A nanobody and its variants against a 2'-5' RNA ligase

The starting design was a nanobody of 126 residues that sat with all three of its binding loops (CDRs) against a 2'-5' RNA ligase from Actinomycetes, on a surface made mostly of loops.

Target sequence: MRRHLSIALRGPAAEPLERLRQVWDPRMADVVPAHVTLVYPEETLDESLLLERAESRFGEQPPFRLSLGGVFAMDGGVFVRVLDVDGAWAGLRRLLLAPPMVPVDFPPHVTIAHPRTSAQGARCHAALAGRELAGEFRVKEIQFTETGAGSFSVLRQFCLGSARTVSGGADRLQGRFLQ

Starting design: EVQLVESGGGLVQAGGSLRLFCAASGFTFPSYSMAWLRQAPGKRREWVADINIFGNPNYADSVKDRFTISRDNAKNTVSLQMNSLKPEDTAIYFCARRGGFSQRVTARGEEDYDYWGQGTQVTVSS

Co-folded model of the target and the binder:
Amino acid sequence: MRRHLSIALRGPAAEPLERLRQVWDPRMADVVPAHVTLVYPEETLDESLLLERAESRFGEQPPFRLSLGGVFAMDGGVFVRVLDVDGAWAGLRRLLLAPPMVPVDFPPHVTIAHPRTSAQGARCHAALAGRELAGEFRVKEIQFTETGAGSFSVLRQFCLGSARTVSGGADRLQGRFLQ
Amino acid sequence: EVQLVESGGGLVQAGGSLRLFCAASGFTFPSYSMAWLRQAPGKRREWVADINIFGNPNYADSVKDRFTISRDNAKNTVSLQMNSLKPEDTAIYFCARRGGFSQRVTARGEEDYDYWGQGTQVTVSS
């Protein structure tokens, strides 16, 4: 089982992307919705610390924008580039992956076809090469997810920018972020 | 057919340098992340360095600041410049292609590579 901090791509803007994922990798698309990974398990030396940082930072992070871009092939799979319009994806990674975590340098992306679940990578890339996808997403939440053995589950969900809505003076910022 | 052929190994004194090369053929080289792994006598293969399709390198802590991985997409080659060599760097060095059975962009286990070269011996004498 693998655990990620992940951004689900939802709404009408995701529909063309989900159609491509259904065509080229139905095994993945039937289990995991379209998403942009924020933190991989290999970057996480201490999951408890990662989640503590997430709780501390996500409530203060305003909702931000991601947009789709060009198709590319990598490692037998086919992906779509994601533009970090407001720099928040990179900024959150810097905060979450401060020592002792082990950050790896890679750009944000969305999977159309993954080689673990699809043998169609070469055909997919031939069909989609040079294509630019359109779509802008307002990120309002980040999920802590678990995948493996053909299953997908959301273990926790963090609402962005909600810490300031609970200021009743001396009070807490707990619990009320869970949606 | 996918082929990876290493060269440039040899015997060198501690503190010396070597440059390894990996010639790749039979696949769309620019679309694959590439790695160097090594196996010392009696030990398991360990990851040394990798370089993704964007040219971004990563290194094991034991070789950081001494080794430099690079790729040439025009010549379909990966190289590993090894400086300040130590006796503990003695191993067979393998070129590997990151491959199709992993959903892990950052994973570095043996199972995350689908093709391997035959290896080139590096021996560092004290």

Residues are numbered sequentially along each chain, not by an antibody scheme. Every structure and change in binding described here was computed rather than measured.

CDR1 gathered around target D75, with binder S31 and S33 hydrogen bonding to it and Y32 lying alongside. CDR2 set I53 and F54 against target F72 and its hydrophobic neighbours, while binder N52 and N56 hydrogen bonded to target D105. CDR3 stretched from target R2 and R116 to Y40, E42 and V104. Each mutant was made from the running best, initially this design, and ranked against it.

The first mutant carried N58M in CDR2, where the asparagine had only grazed target V104 and D105. Computed binding went up, and this became the running best. The methionine rested on V104, while binder F54 gained contact with target M74 and binder N56 bonded to the backbone of D105. A nonpolar side chain probably suited the valine better than an amide did.

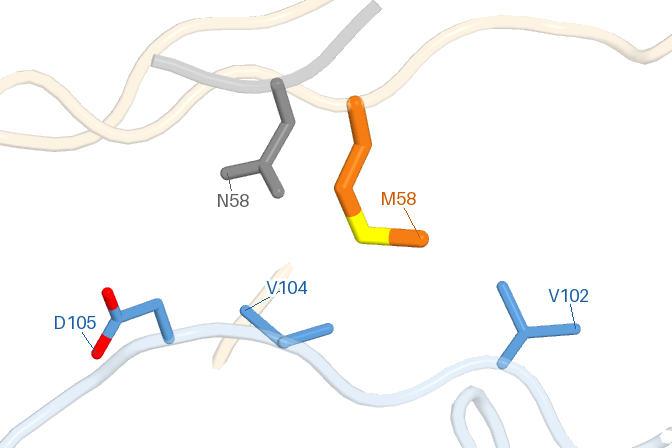
N58M beside target V102, V104 and D105, with the old side chain gray, the new one orange and target residues blue. These views use one predicted model apiece and draw its polar contacts as dashes; the text follows the consensus of the predictions, so the two can differ.

G99K and S102G came together in CDR3. The glycine had lightly touched target D75, and the serine had skimmed target R2, H114 and R116. Computed binding fell steeply, and the mutant could not be placed reliably. Removing one glycine and adding another may have altered the loop's shape, but neither substitution was tested alone.

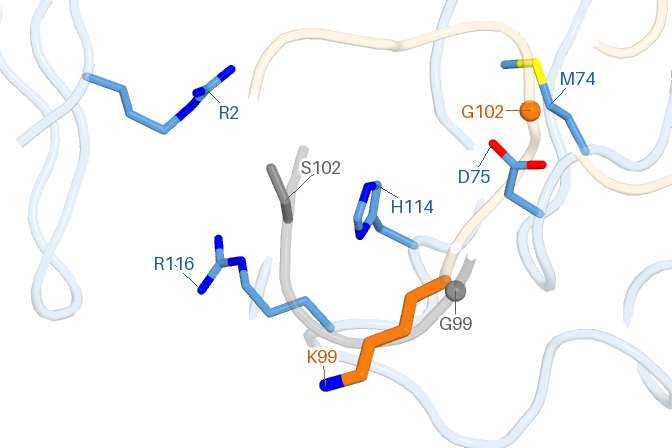
G99K and S102G laid onto the earlier pose, near target R2, D75, H114 and R116.

G100Y replaced the next CDR3 glycine, which had faint contact with target H114, P115 and R116. Computed binding went far down, with no dependable pose. The loop may have lacked room for a ring, or needed backbone angles that glycine adopts most easily.

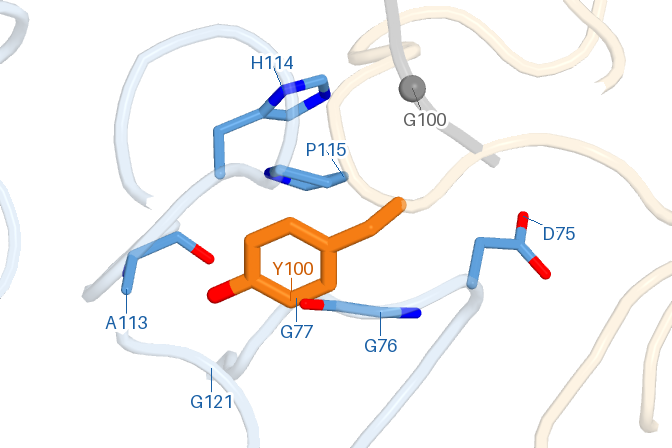
G100Y laid onto the earlier pose, near target D75, G76, H114 and P115.

The next mutant paired S31F in CDR1 with R108N in CDR3. The serine had lain against target A73 and shared a backbone hydrogen bond with D75, whereas the arginine had no lasting target contact. A large drop in computed binding followed, and the pose was uncertain. Crowding near A73 was a plausible cause, though an indirect effect of R108N remained possible.

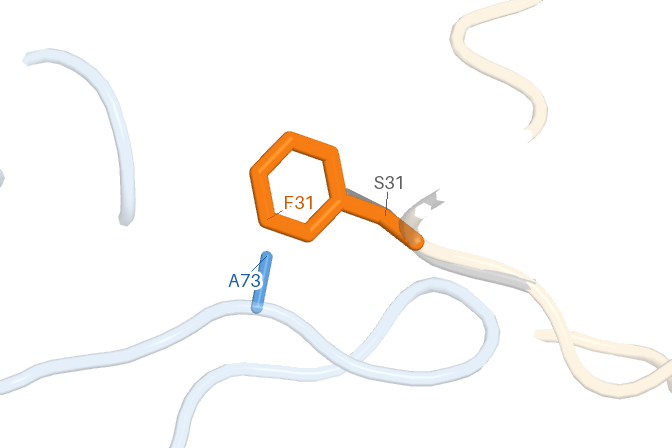
S31F laid onto the earlier pose, beside target A73.

I53G removed a CDR2 side chain that had leaned on target F72 and M74. Computed binding went down. The glycine kept only a trace of contact with M74 and the pose shifted, suggesting that the isoleucine's hydrophobic bulk helped seat the loop.

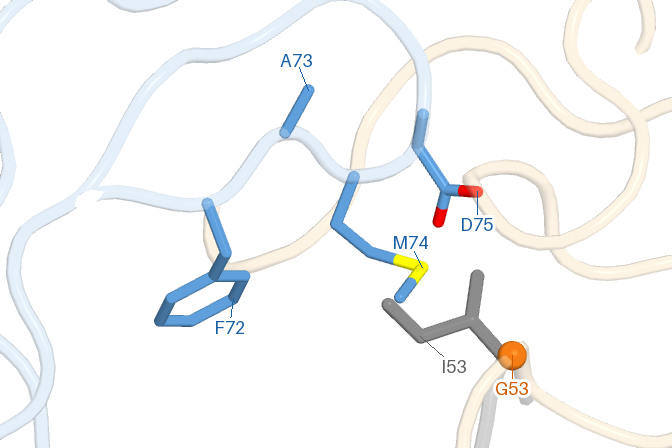
I53G with target F72, A73, M74 and D75.

Y32F and R98N changed residues around target D75. The CDR1 tyrosine had covered D75 and G76, and the CDR3 arginine had formed a salt bridge with D75. Computed binding dropped sharply, leaving no trustworthy pose. Loss of the charge pair, the tyrosine hydroxyl or both could have been responsible.

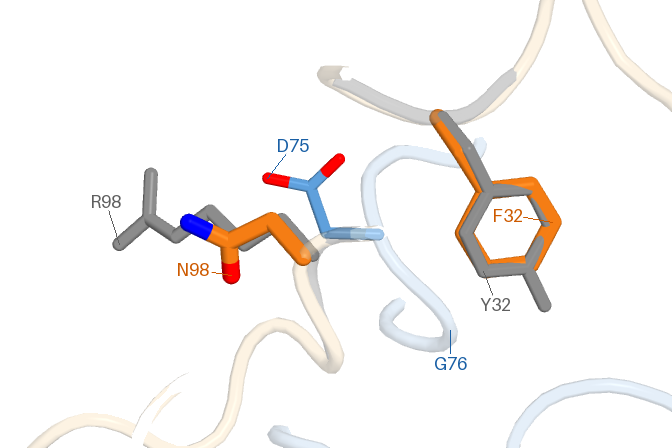
Y32F and R98N laid onto the earlier pose, with target D75 and G76.

T106I altered a CDR3 threonine that, in the running best, only just reached target E42. Computed binding went up by a large margin, and the substitution joined N58M in the running best. The isoleucine fitted against both E42 and target V104. It kept threonine's branched shape while trading the hydroxyl for more hydrocarbon, which probably matched the valine and the glutamate's nonpolar stem.

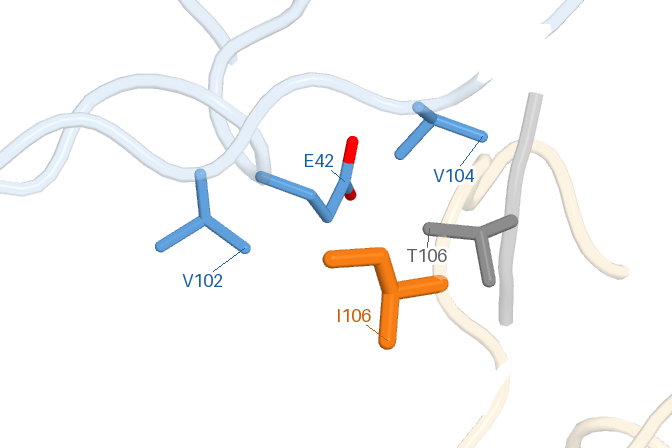
T106I with target E42, V102 and V104.

Y32A took away the CDR1 ring that lay over target D75 and G76. Computed binding went down a long way. The alanine scarcely reached D75, and contacts changed in CDR3 as well: G100 lost its backbone hydrogen bond with target R116, and R104 lost contact with target E42 as binder V105 gained it. The tyrosine seemed both to cover its own patch and to support the neighbouring loop.

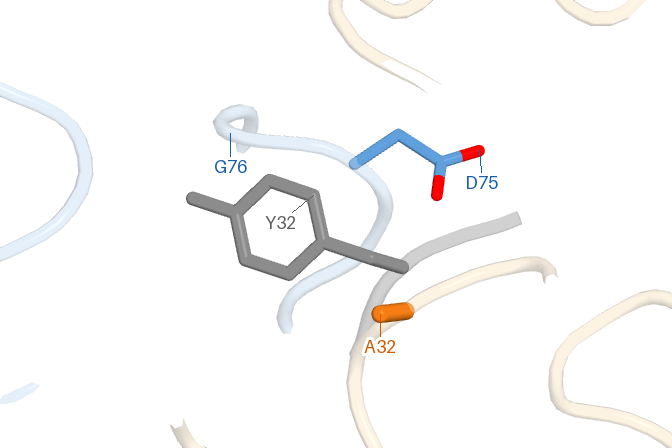
Y32A with target D75 and G76.

S33R in CDR1 was combined with I106Y in CDR3. The serine had hydrogen bonded to target D75 through side chain and backbone, and the isoleucine had sat against target E42 and V104. The result was a steep fall in computed binding. The arginine formed a salt bridge with D75 and the tyrosine reached target Y40, V104 and F106, but binder N52 lost its bond to target D105 and binder F54 left target F72 and M74. One or both larger residues may have pushed CDR2 out of place.

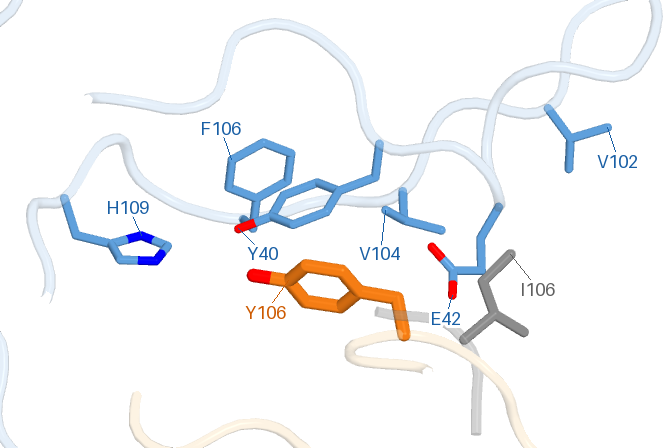
I106Y among target Y40, E42, V104 and F106.

Another mutant carried S31P and F101D. The CDR1 serine had met target A73 and the backbone of D75, while the CDR3 phenylalanine had brushed target R116. Computed binding went down heavily, and no pose could be assigned with confidence. Proline restricts the backbone and might have distorted CDR1, but its effect could not be separated from the aspartate's.

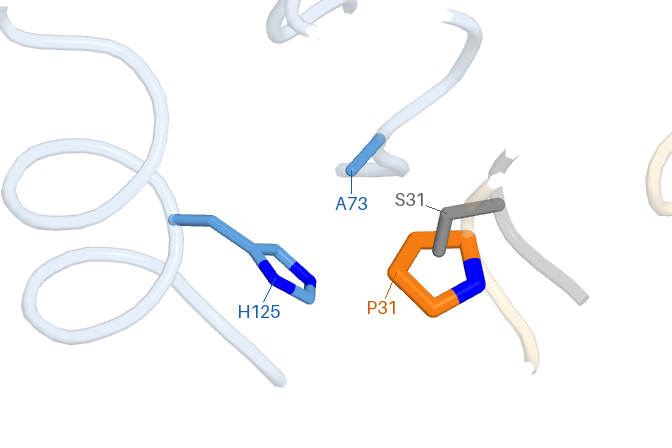
S31P with target A73 and H125.

Y32N and R104K changed the tyrosine over target D75 and G76 and a CDR3 arginine against target E42. Computed binding was far lower. The lysine still lay against E42, but the asparagine made little contact with D75. The resemblance to Y32A pointed to the missing ring as the likelier cause.

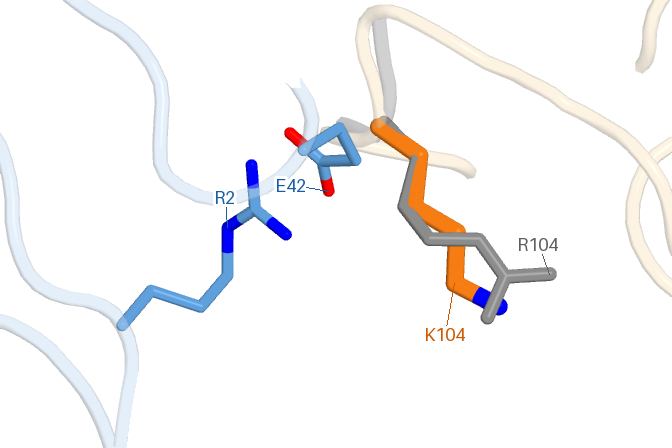
R104K with target R2 and E42.

S31R and Y32F altered adjacent CDR1 residues that together had contacted target A73, D75 and G76. Computed binding sank a long way, and the placement was unreliable. Either the arginine's bulk or the missing hydroxyl could have disturbed the fit around D75.

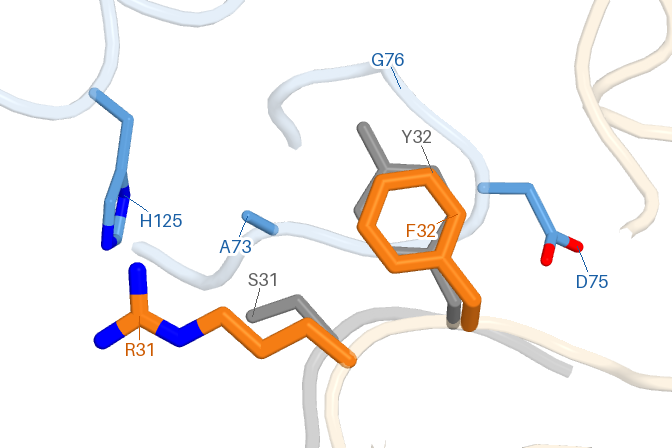
S31R and Y32F with target A73, D75, G76 and H125.

S102Y enlarged a CDR3 serine that had made glancing contact with target H114. Computed binding declined. The ring lay against H114 and P115, while binder G100 lost its backbone hydrogen bond with target R116. Accommodating the ring may have strained the loop, although the contacts alone did not settle the cause.

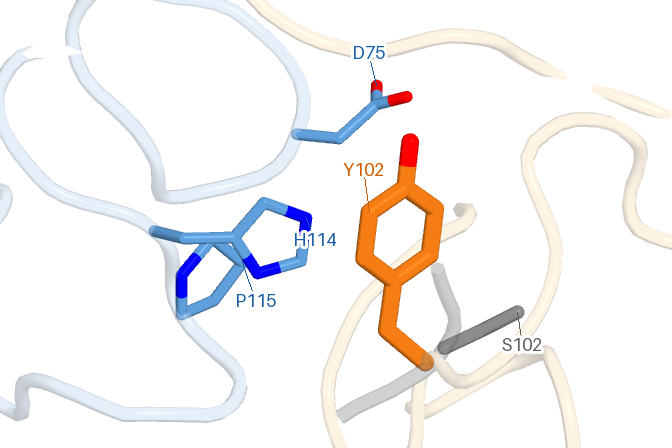
S102Y with target D75, H114 and P115.

V105A trimmed the CDR3 residue resting on target Y40. This brought computed binding down. The alanine still met Y40, so the loss presumably came from burying less nonpolar surface against the ring.

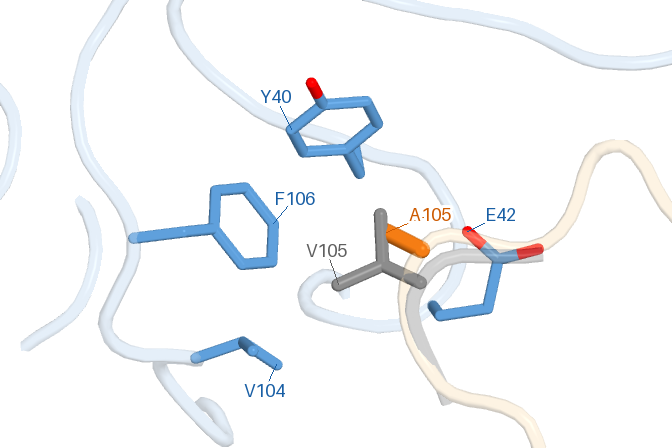
V105A with target Y40, E42, V104 and F106.

F101Q and Q103D were made together in CDR3. The phenylalanine had touched target R116 only lightly, and the glutamine had lain against target R2 and R116, with a backbone hydrogen bond to R2. Computed binding rose, and both substitutions entered the running best. Binder Q101 made fuller contact with R116, and D103 kept the old contacts while adding salt bridges to both arginines. Charge complementarity probably helped, although neither substitution was isolated. The backbone bond from binder G100 to R116 was lost here too, so it was evidently dispensable.

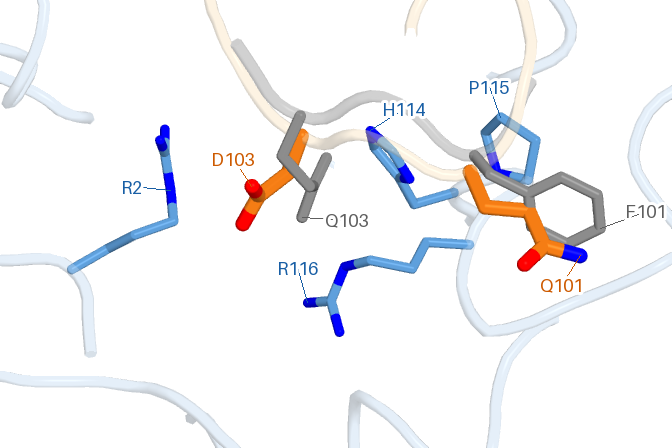
F101Q and Q103D with target R2, H114, P115 and R116.

S33R was then paired with D103F, replacing the serine bonded to target D75 and the aspartate bridging target R2 and R116. Computed binding went down. The arginine again formed a salt bridge with D75, while the phenylalanine left the target arginines for D75, H114 and P115. Binder F54 lost contact with target M74, binder N56 its bond to target D105, and binder R98 its contact with D75. The lost charge pairs probably mattered, and CDR2 had now loosened in both mutants containing S33R.

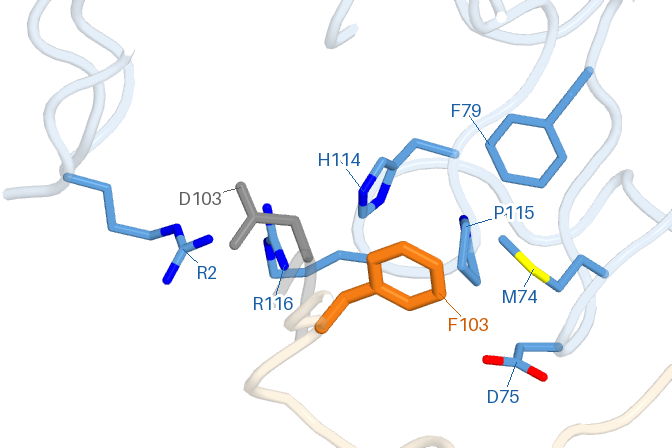
D103F with target R2, D75, H114, P115 and R116.

N56V replaced a CDR2 asparagine that lay against target D105 and hydrogen bonded to its backbone. Computed binding fell. The valine kept the contact without the bond, and binder N52 lost its own bond to D105. Farther away, binder Q101 lost its contact with target R116, and D103 its salt bridge to that residue. The amide appeared to help hold the nanobody in register.

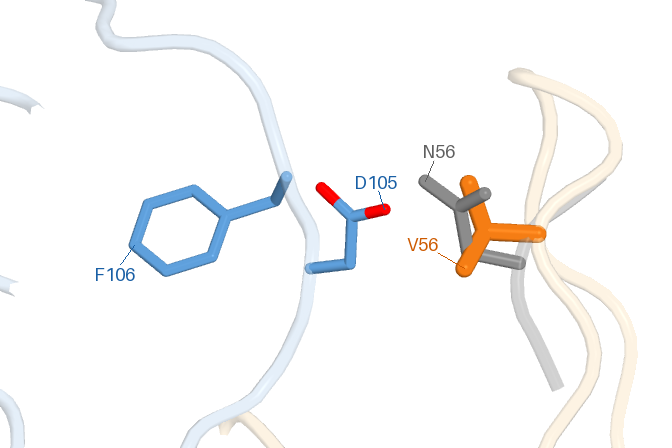
N56V with target D105 and F106.

M58V shortened the CDR2 side chain resting on target V104. Computed binding held about level, and the running best kept its methionine. The valine also lay against V104, suggesting that nonpolar contact mattered more here than length.

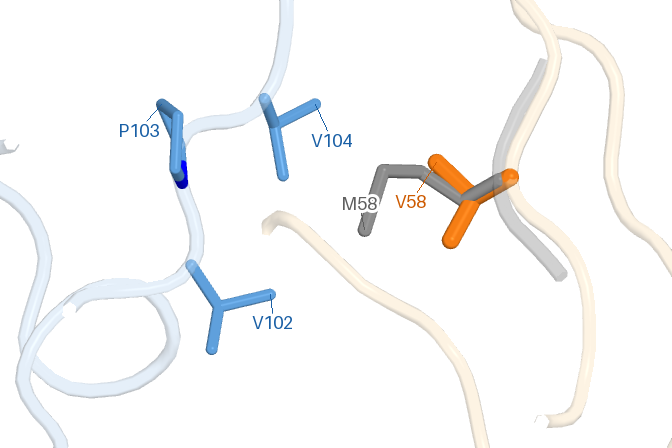
M58V with target V102, P103 and V104.

The best design overall carried N58M, F101Q, Q103D and T106I. Its computed binding was far above that of the start, and its interface was predicted with confidence.

Final design: EVQLVESGGGLVQAGGSLRLFCAASGFTFPSYSMAWLRQAPGKRREWVADINIFGNPMYADSVKDRFTISRDNAKNTVSLQMNSLKPEDTAIYFCARRGGQSDRVIARGEEDYDYWGQGTQVTVSS

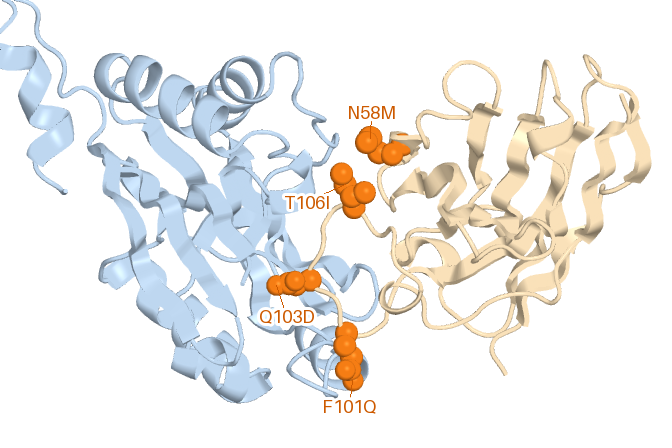
The final complex, with the target pale blue, the binder pale orange and the side chains that differ from the start as orange spheres.

Against this target, the predictions favored a close fit around D75, supplied by binder S31, Y32, S33 and R98. The evidence was clearest for the tyrosine, since the others were changed only in pairs. They favored nonpolar side chains at binder 53 against target F72 and M74, at binder 105 against target Y40, and at binder 58 and 106 around target V104, where methionine or valine served at 58 and isoleucine gave a large gain at 106. Polar sites were best met by matching groups: binder N56 for the backbone of target D105, and binder D103, accompanied by Q101, for target R2 and R116.

The predictions disfavored shrinking binder Y32, I53 or V105, removing the amide at 56, and putting tyrosine at 100 or 102. Mutants with larger residues at binder 31, 33 or 99 also fared poorly, though each carried another substitution. Added bulk often made new contacts, but computed binding still went down when it came at the expense of the CDR2 contacts already in place.